User: The target is a DUF86 domain-containing protein, and the binder is a nanobody. Both are numbered sequentially along the chain.
Target sequence: MSSEGLQGYLDRMHEAASDVSKFIEGMEKDAFLKDVIMQRAIGMSLLMVGEVATRIIEVYPEFVEEHSELQWRQIRGMRNRIAHGYFDIDLGLVWDTAKKAIPDLLDKLYLIRHWQAEGE
Starting binder sequence: QVQLQESGGGLVQAGGSLRLSCAASGGTDSINIMAWFRQAPGKAREFAAGIRLSDGSTDYEDSVKGRFTISRDNAKNTMYLQMNSLKPEDTAVYYCAAMGLFDLVDSFEEDDMDYWGKGTQVTVSS

Co-folded model of the target and the binder:
Amino acid sequence: MSSEGLQGYLDRMHEAASDVSKFIEGMEKDAFLKDVIMQRAIGMSLLMVGEVATRIIEVYPEFVEEHSELQWRQIRGMRNRIAHGYFDIDLGLVWDTAKKAIPDLLDKLYLIRHWQAEGE
Amino acid sequence: QVQLQESGGGLVQAGGSLRLSCAASGGTDSINIMAWFRQAPGKAREFAAGIRLSDGSTDYEDSVKGRFTISRDNAKNTMYLQMNSLKPEDTAVYYCAAMGLFDLVDSFEEDDMDYWGKGTQVTVSS
Repeated sequence: MSSEGLQGYLDRMHEAASDVSKFIEGMEKDAFLKDVIMQRAIGMSLLMVGEVATRIIEVYPEFVEEHSELQWRQIRGMRNRIAHGYFDIDLGLVWDTAKKAIPDLLDKLYLIRHWQAEGE
Repeated sequence: QVQLQESGGGLVQAGGSLRLSCAASGGTDSINIMAWFRQAPGKAREFAAGIRLSDGSTDYEDSVKGRFTISRDNAKNTMYLQMNSLKPEDTAVYYCAAMGLFDLVDSFEEDDMDYWGKGTQVTVSS
């Protein structure tokens, strides 16, 4: 089990986001829209991203202020929407988030995690 | 963070035209929707025109339909509002707004917008 500190949370967030990219690698949108198992795997992974982001906001608010390049509030809101009504969410938006927003998030997390590791 | 910058506002005679621009920067790959809202003197801010970045589909408030056209230059991350046949009633501060993909909603509701520009004044004189 990874450590409880900020680095541990950042690692868990990165892992959940990376899983999204791994799961949809080589997949087409039309195939995703027909694949209930994949839809649920992506939904759960996005929920996990949002859960960790929510915890970071609660425990490390100064870090969140320092790193406004991440969409903290929106990612927390994503978690809430998935938790309260996933069946009402447009699966096309889930796909677009996985294909477009998640890669951007991973790039930002890489930079943050690399800087954090160097600064100890 | 996403930043939105409006330009193109000004003073114009009734019947004239203006083109507003909204340049987006700072993580624009995660934006799903861009829209124009306007606030006339003494009134609430209200939706004017919007565009979905996923498929380019557009929507307009009834009073501007047929006169205003929203479009986007994907290469420049810039949204435009072409305003023709302007009326004094179009006098307002026009705000660029955007909503991200993480919101997982596809709406032009003011309360759903994540990012706002500072606004640009449009004044239509008779």
Structures and binding outcomes alike are computed here; none is measured. If you have time, could you check for me whether D103Y with M113L gives the target a stronger partner than the starting design?

Advisor: Yes, a stronger partner is predicted, and both mutations carry forward into the reference. Both residues sit in the binder's third loop, CDR3. D103 starts with a salt bridge and a backbone hydrogen bond to the target's R81. Y103 gives these up and lies against the target's Q71, Q74, I75, M78 and A101, while L113 gains a backbone hydrogen bond to R73. The whole pose shifts. The broad aromatic ring probably covers more of the surface than a short acid can, though the two mutations aren't separated.

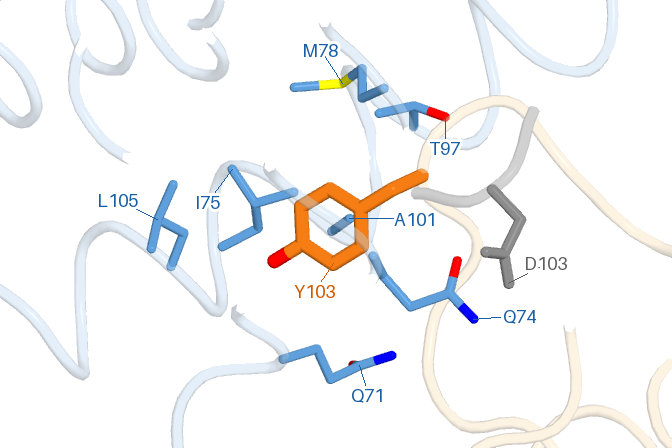
D103Y near the target's Q71, Q74, I75, M78, T97, A101 and L105, with the old side chain gray, the new one orange and target residues blue. Here and below, any dashes link polar atoms that lie close in one sampled model; the text follows the consensus of the predictions, so the two can differ.

User: Does the combination G100L, V105I, D106A and D111K make the binder–target association less stable?

Advisor: Yes, the association is predicted to become far less stable, so the reference stays as it was. In CDR3, L100 now rests on the target's Q71, I105 keeps V105's contact with R81, and K111 keeps D111's backbone hydrogen bond to R73. A106 largely loses D106's contact with L93, and the unchanged L104 touches fewer residues. Putting a positive charge near R73 may contribute, but the contacts don't explain so large a drop.

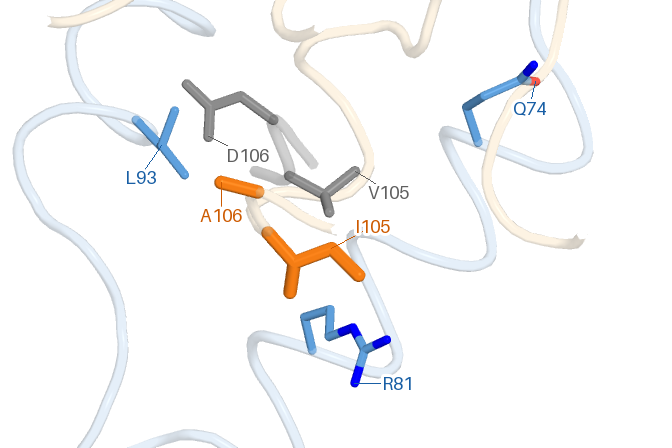
V105I and D106A beside the target's Q74, R81 and L93.

User: Assess whether Y103G, D111Y, D112S and D114T together damage binding to the target.

Advisor: They do; predicted binding suffers badly, and the reference is unchanged. G103 keeps only a backbone hydrogen bond to the target's R81, where Y103 covered five residues. Y111 and S112 lose the backbone hydrogen bonds that D111 and D112 made to R73 and Q74. T114 rests on R73 and Q74 but drops D114's hydrogen bonds to Q71 and Q74. Glycine has no side chain to replace the tyrosine's cover, a likely part of the loss, though four mutations share it.

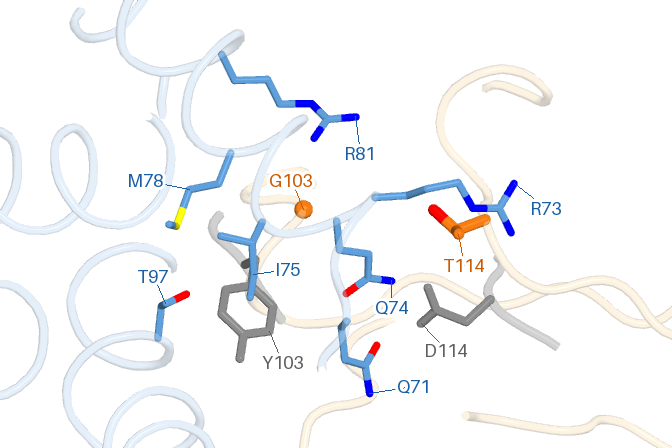
Y103G and D114T near the target's Q71, R73, Q74, I75, M78, R81 and T97.

User: Would D111S with L113T help or hurt the interaction with the target?

Advisor: Hurt, and by a wide margin in the predictions; the reference stands. D111 and L113 each make a backbone hydrogen bond to the target's R73, and S111 and T113 make neither. The pose shifts, and F102 gains contact with Q71 and Q74 without rescuing the design. Losing an acid near R73 may weaken the attraction there, but this step can't say which mutation matters more.

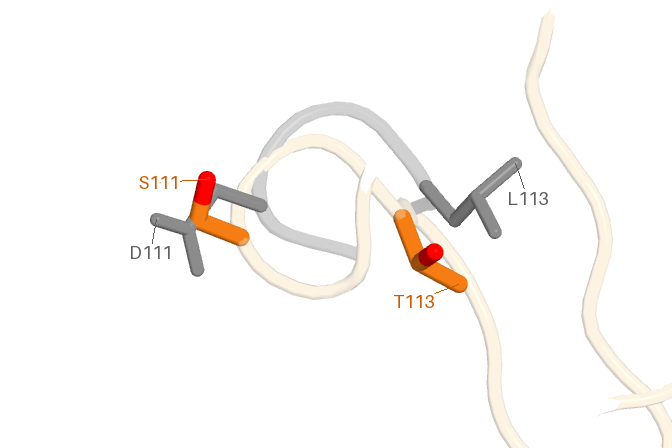
L113T and D111S, with the old binder laid onto the new pose and no target residue close enough to be drawn.

User: Is binding gained or reduced with S30T?

Advisor: Gained: the predicted improvement is plain, and T30 joins D103Y and M113L in the reference. Residue 30 lies in the first loop, CDR1. S30 has no steady contact in the current pose, and T30 only comes near the target's D104. The extra methyl group adds a little bulk there, but so light a contact hardly explains the gain. As a single mutation, though, it earns the credit.

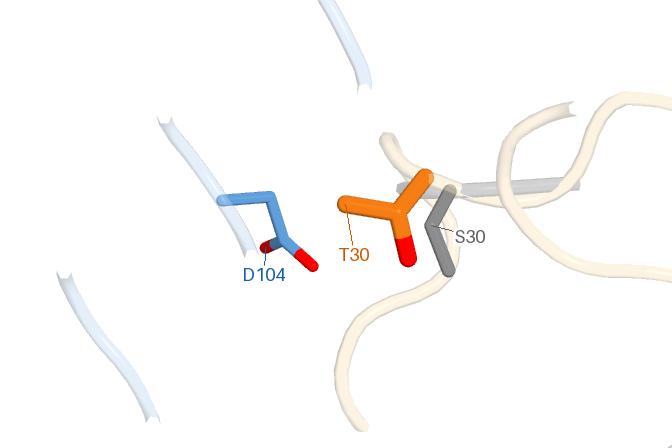
S30T beside the target's D104.

User: Is the N32A, D114G variant going to bind the target worse?

Advisor: Yes, much worse by prediction, so the reference holds. N32, in CDR1, has no steady target contact, and neither does A32. G114 loses D114's hydrogen bond to the target's Q71, and the unchanged F102 loses its backbone hydrogen bond to T97. Those losses point the right way but seem too small for the drop, and the pair isn't separated.

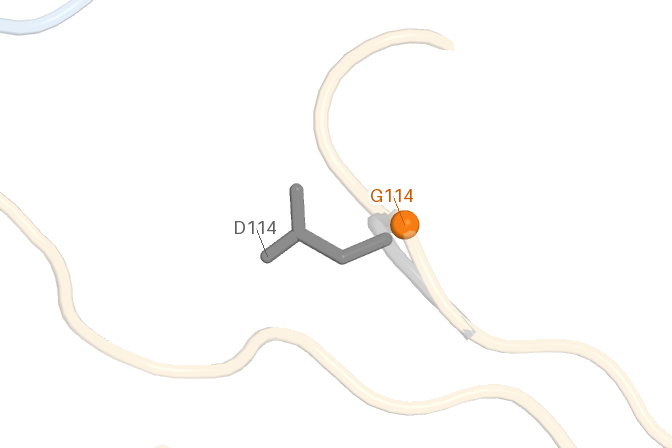
D114G, with the old binder laid onto the new pose and no target residue close enough to be drawn.

User: Could you also check whether L104Q, D106S, D111N and D112E together give a stronger partner than the reference?

Advisor: No, a far weaker one is predicted, and the reference stays. L104 sits among the target's M78, I82, I89, V94 and T97; Q104 makes only loose contacts. S106 loses D106's contact with L93, and N111 has no steady contact. E112 does gain a salt bridge with R81, which evidently doesn't compensate. A polar glutamine probably suits that greasy patch poorly, although the other mutations may contribute.

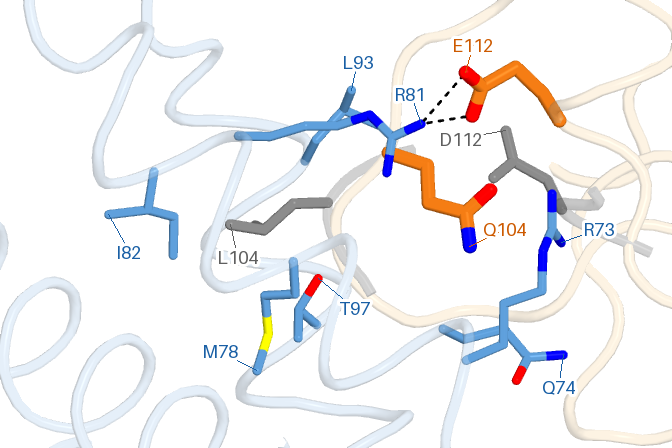
L104Q and D112E near the target's R73, Q74, M78, R81, I82, L93 and T97.

User: Does combining D29S, Y103G, D111E and D114G make the association less stable?

Advisor: Yes, it is predicted to become far less stable; nothing carries forward. G103 keeps the backbone hydrogen bond to the target's R81 but loses Y103's contacts with Q71, Q74, I75, M78 and A101. G114 loses the hydrogen bond to Q71, and neither S29 nor E111 makes a steady contact. T30 gains contact with A101 and D104 as the pose shifts. The missing aromatic bulk at 103 is again a plausible cause, not an isolated one.

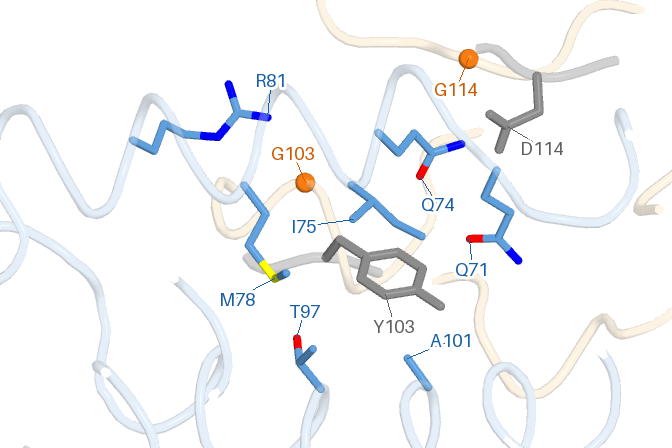
Y103G and D114G near the target's Q71, Q74, I75, M78, R81, T97 and A101.

User: Assess whether T30Y with Y103T damages binding.

Advisor: It does; predicted binding suffers heavily, and the reference remains. Y30 gains contact with the target's K100, A101 and D104. T103 keeps the backbone hydrogen bond to R81 and touches that residue, but gives up the rest of Y103's surface. The pose shifts too. Threonine is probably too small to do tyrosine's job at 103, and the new ring at 30 doesn't make up for it.

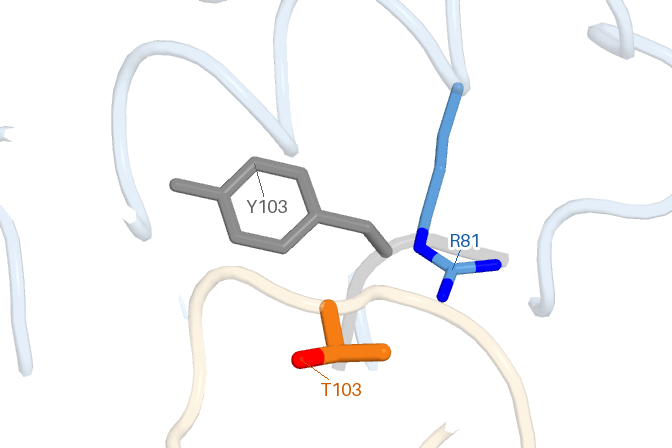
Y103T beside the target's R81, with the old binder laid onto the new pose.

User: Would F102D, L104F, D106E and D112E help or hurt?

Advisor: Hurt, severely, according to the predictions; the reference is kept. F104 fills the greasy patch even more fully than L104, E106 still touches the target's L93, and E112 adds a salt bridge with R81 to its backbone hydrogen bond with Q74. D102, however, swaps F102's contact with L93 for one with A101 and loses the backbone hydrogen bond to T97. A charged acid is likely a poor stand-in for phenylalanine here, though the four mutations come as a set.

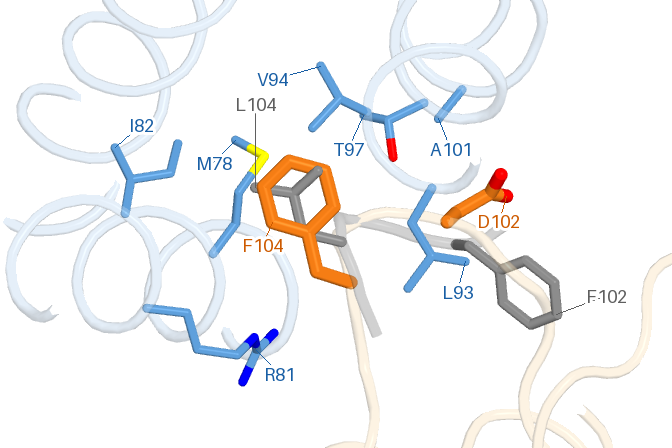
L104F and F102D near the target's M78, R81, I82, L93, V94, T97 and A101.

User: Is binding gained or reduced with T30N and G100Y?

Advisor: Reduced, and by a lot in the predictions, so the reference is unchanged. N30 stays as loosely placed near the target's D104 as T30 was. Y100 rests on Q71, which G100 only approached. On contacts alone this looks harmless, so they don't explain the result. Added bulk at 100 may disturb the loop, but that is a guess.

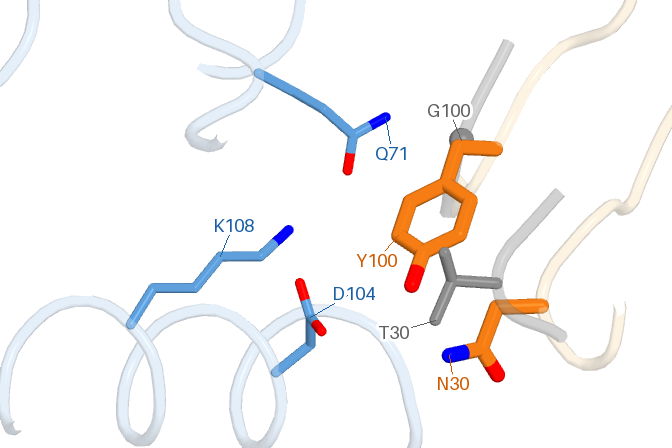
G100Y and T30N near the target's Q71, D104 and K108.

User: Is the variant with L104T, V105I, D112E and L113V going to bind worse?

Advisor: Yes, far worse by prediction; the reference stays. The model can't place this variant reliably, so its new contacts can't be read. At stake are L104's greasy contacts, V105's contact with the target's R81, D112's backbone hydrogen bond to Q74 and L113's loose approach to Q74. Threonine is smaller and more polar than leucine, which may cost most at 104, but the set isn't untangled.

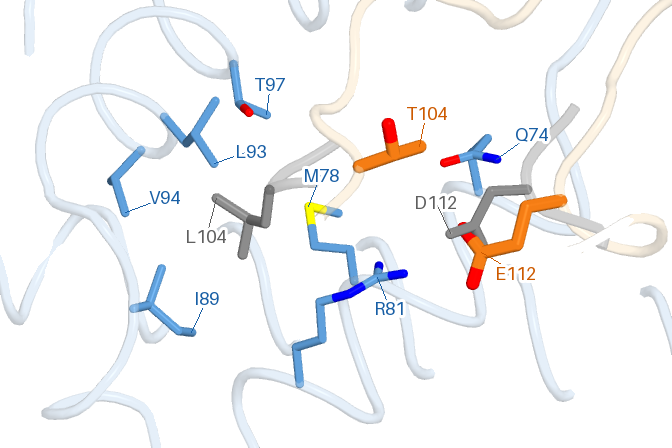
L104T and D112E, laid onto the earlier design's pose, near the target's Q74, M78, R81, I89, L93, V94 and T97.

User: Do G100Q, F102G, L104G and V105E together give the target a stronger partner?

Advisor: No, a much weaker one is predicted, and the reference holds. Again the binder's placement is too uncertain to read. F102 and L104 both touch hydrophobic target residues and make backbone hydrogen bonds to T97. Glycine at both positions removes two greasy side chains, a probable reason for the loss. E105 could in principle attract R81, yet the set still fails in the predictions.

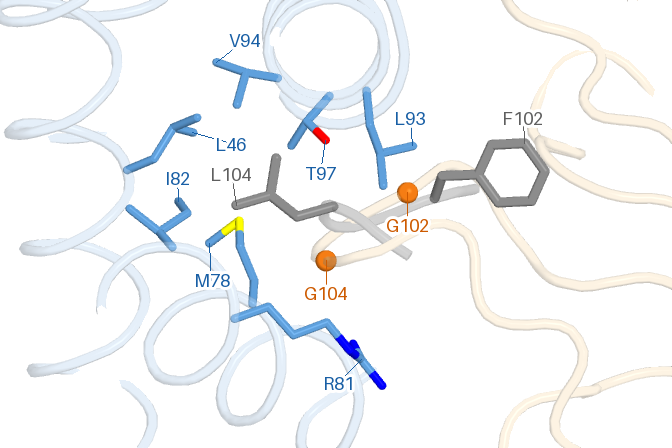
L104G and F102G near the target's L46, M78, R81, I82, L93, V94 and T97.

User: Does G100S alone make the association less stable?

Advisor: Yes, much less stable in the predictions, so G100 stays in the reference. G100 merely comes near the target's Q71, and S100 leaves the model without a dependable placement. The old contact doesn't explain such a large loss. Since this step has one mutation, it does show that the predictions penalize even a small side chain here.

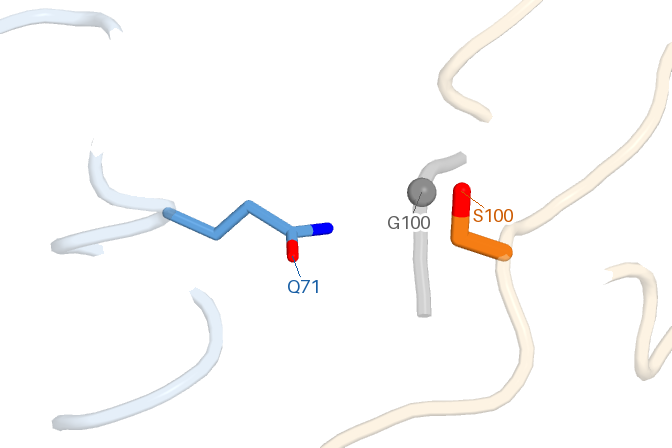
G100S beside the target's Q71.

User: Assess whether D29S, I31L, M99E and D114G damage binding.

Advisor: They don't; predicted binding improves plainly, and all four enter the reference. E99 forms a salt bridge with the target's R73, which M99 didn't touch. S29 comes near D104, and L31 has no steady contact. G114 gives up D114's hydrogen bond to Q71, but in the shifted pose T30 makes one there and also touches A101 and D104. The new pairing of opposite charges at E99 is a likely contributor, though the four aren't separated.

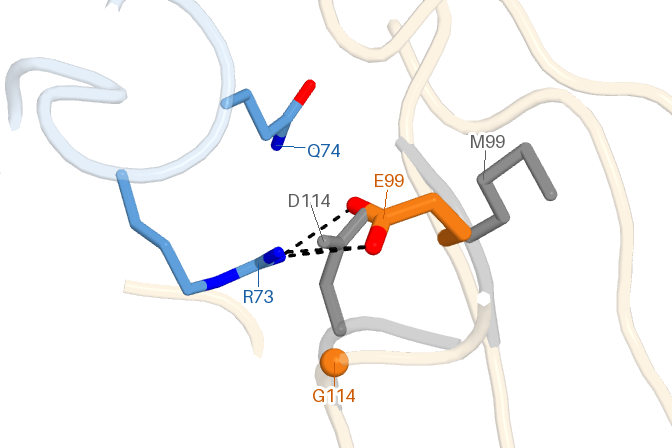
D114G and M99E near the target's R73 and Q74, with the old binder laid onto the new pose.

User: Which design is best overall, and what does this target want from a binder?

Advisor: The best is the reference after that step, predicted to be far better than the start. It carries D29S, S30T, I31L, M99E, D103Y, M113L and D114G.
Final binder sequence: QVQLQESGGGLVQAGGSLRLSCAASGGTSTLNIMAWFRQAPGKAREFAAGIRLSDGSTDYEDSVKGRFTISRDNAKNTMYLQMNSLKPEDTAVYYCAAEGLFYLVDSFEEDDLGYWGKGTQVTVSS

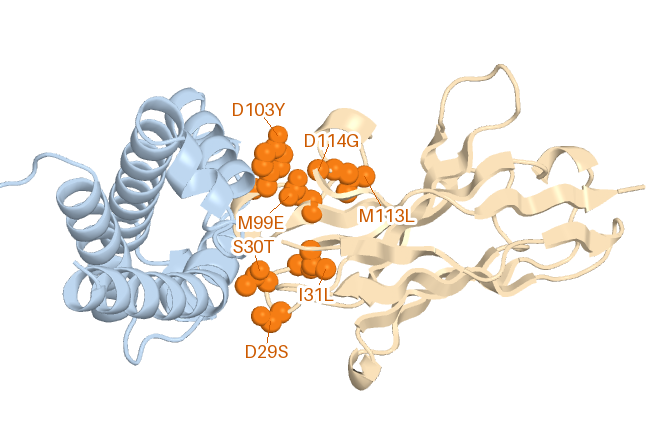
The whole final complex, with the target pale blue, the binder pale orange and the changed side chains as orange spheres.

The predictions favor a greasy CDR3 core. F102 spreads over the target's helices around I75, M78, A101 and L105, and L104 sits among M78, I82, I89 and L93. Polar, charged or missing side chains at these positions appear only in losing sets. L101, never varied, adds contacts with D96, K100 and A101.

At 103, tyrosine is favored; glycine and threonine appear only in sets that fare far worse. At 100, keep glycine: serine alone is heavily penalized, and every set with a larger residue loses. At 30, threonine beats serine on its own, while tyrosine and asparagine appear only in losing sets.

Around the rim, an acid at 99 suits R73. Keeping D111 and D112 looks prudent, since every set that changes them loses, even when E112 pairs with R81. Residue 114 depends on its company: glycine there loses in two sets and wins in one. Above all, avoid trading the greasy core for an extra salt bridge or a few new contacts at the edge.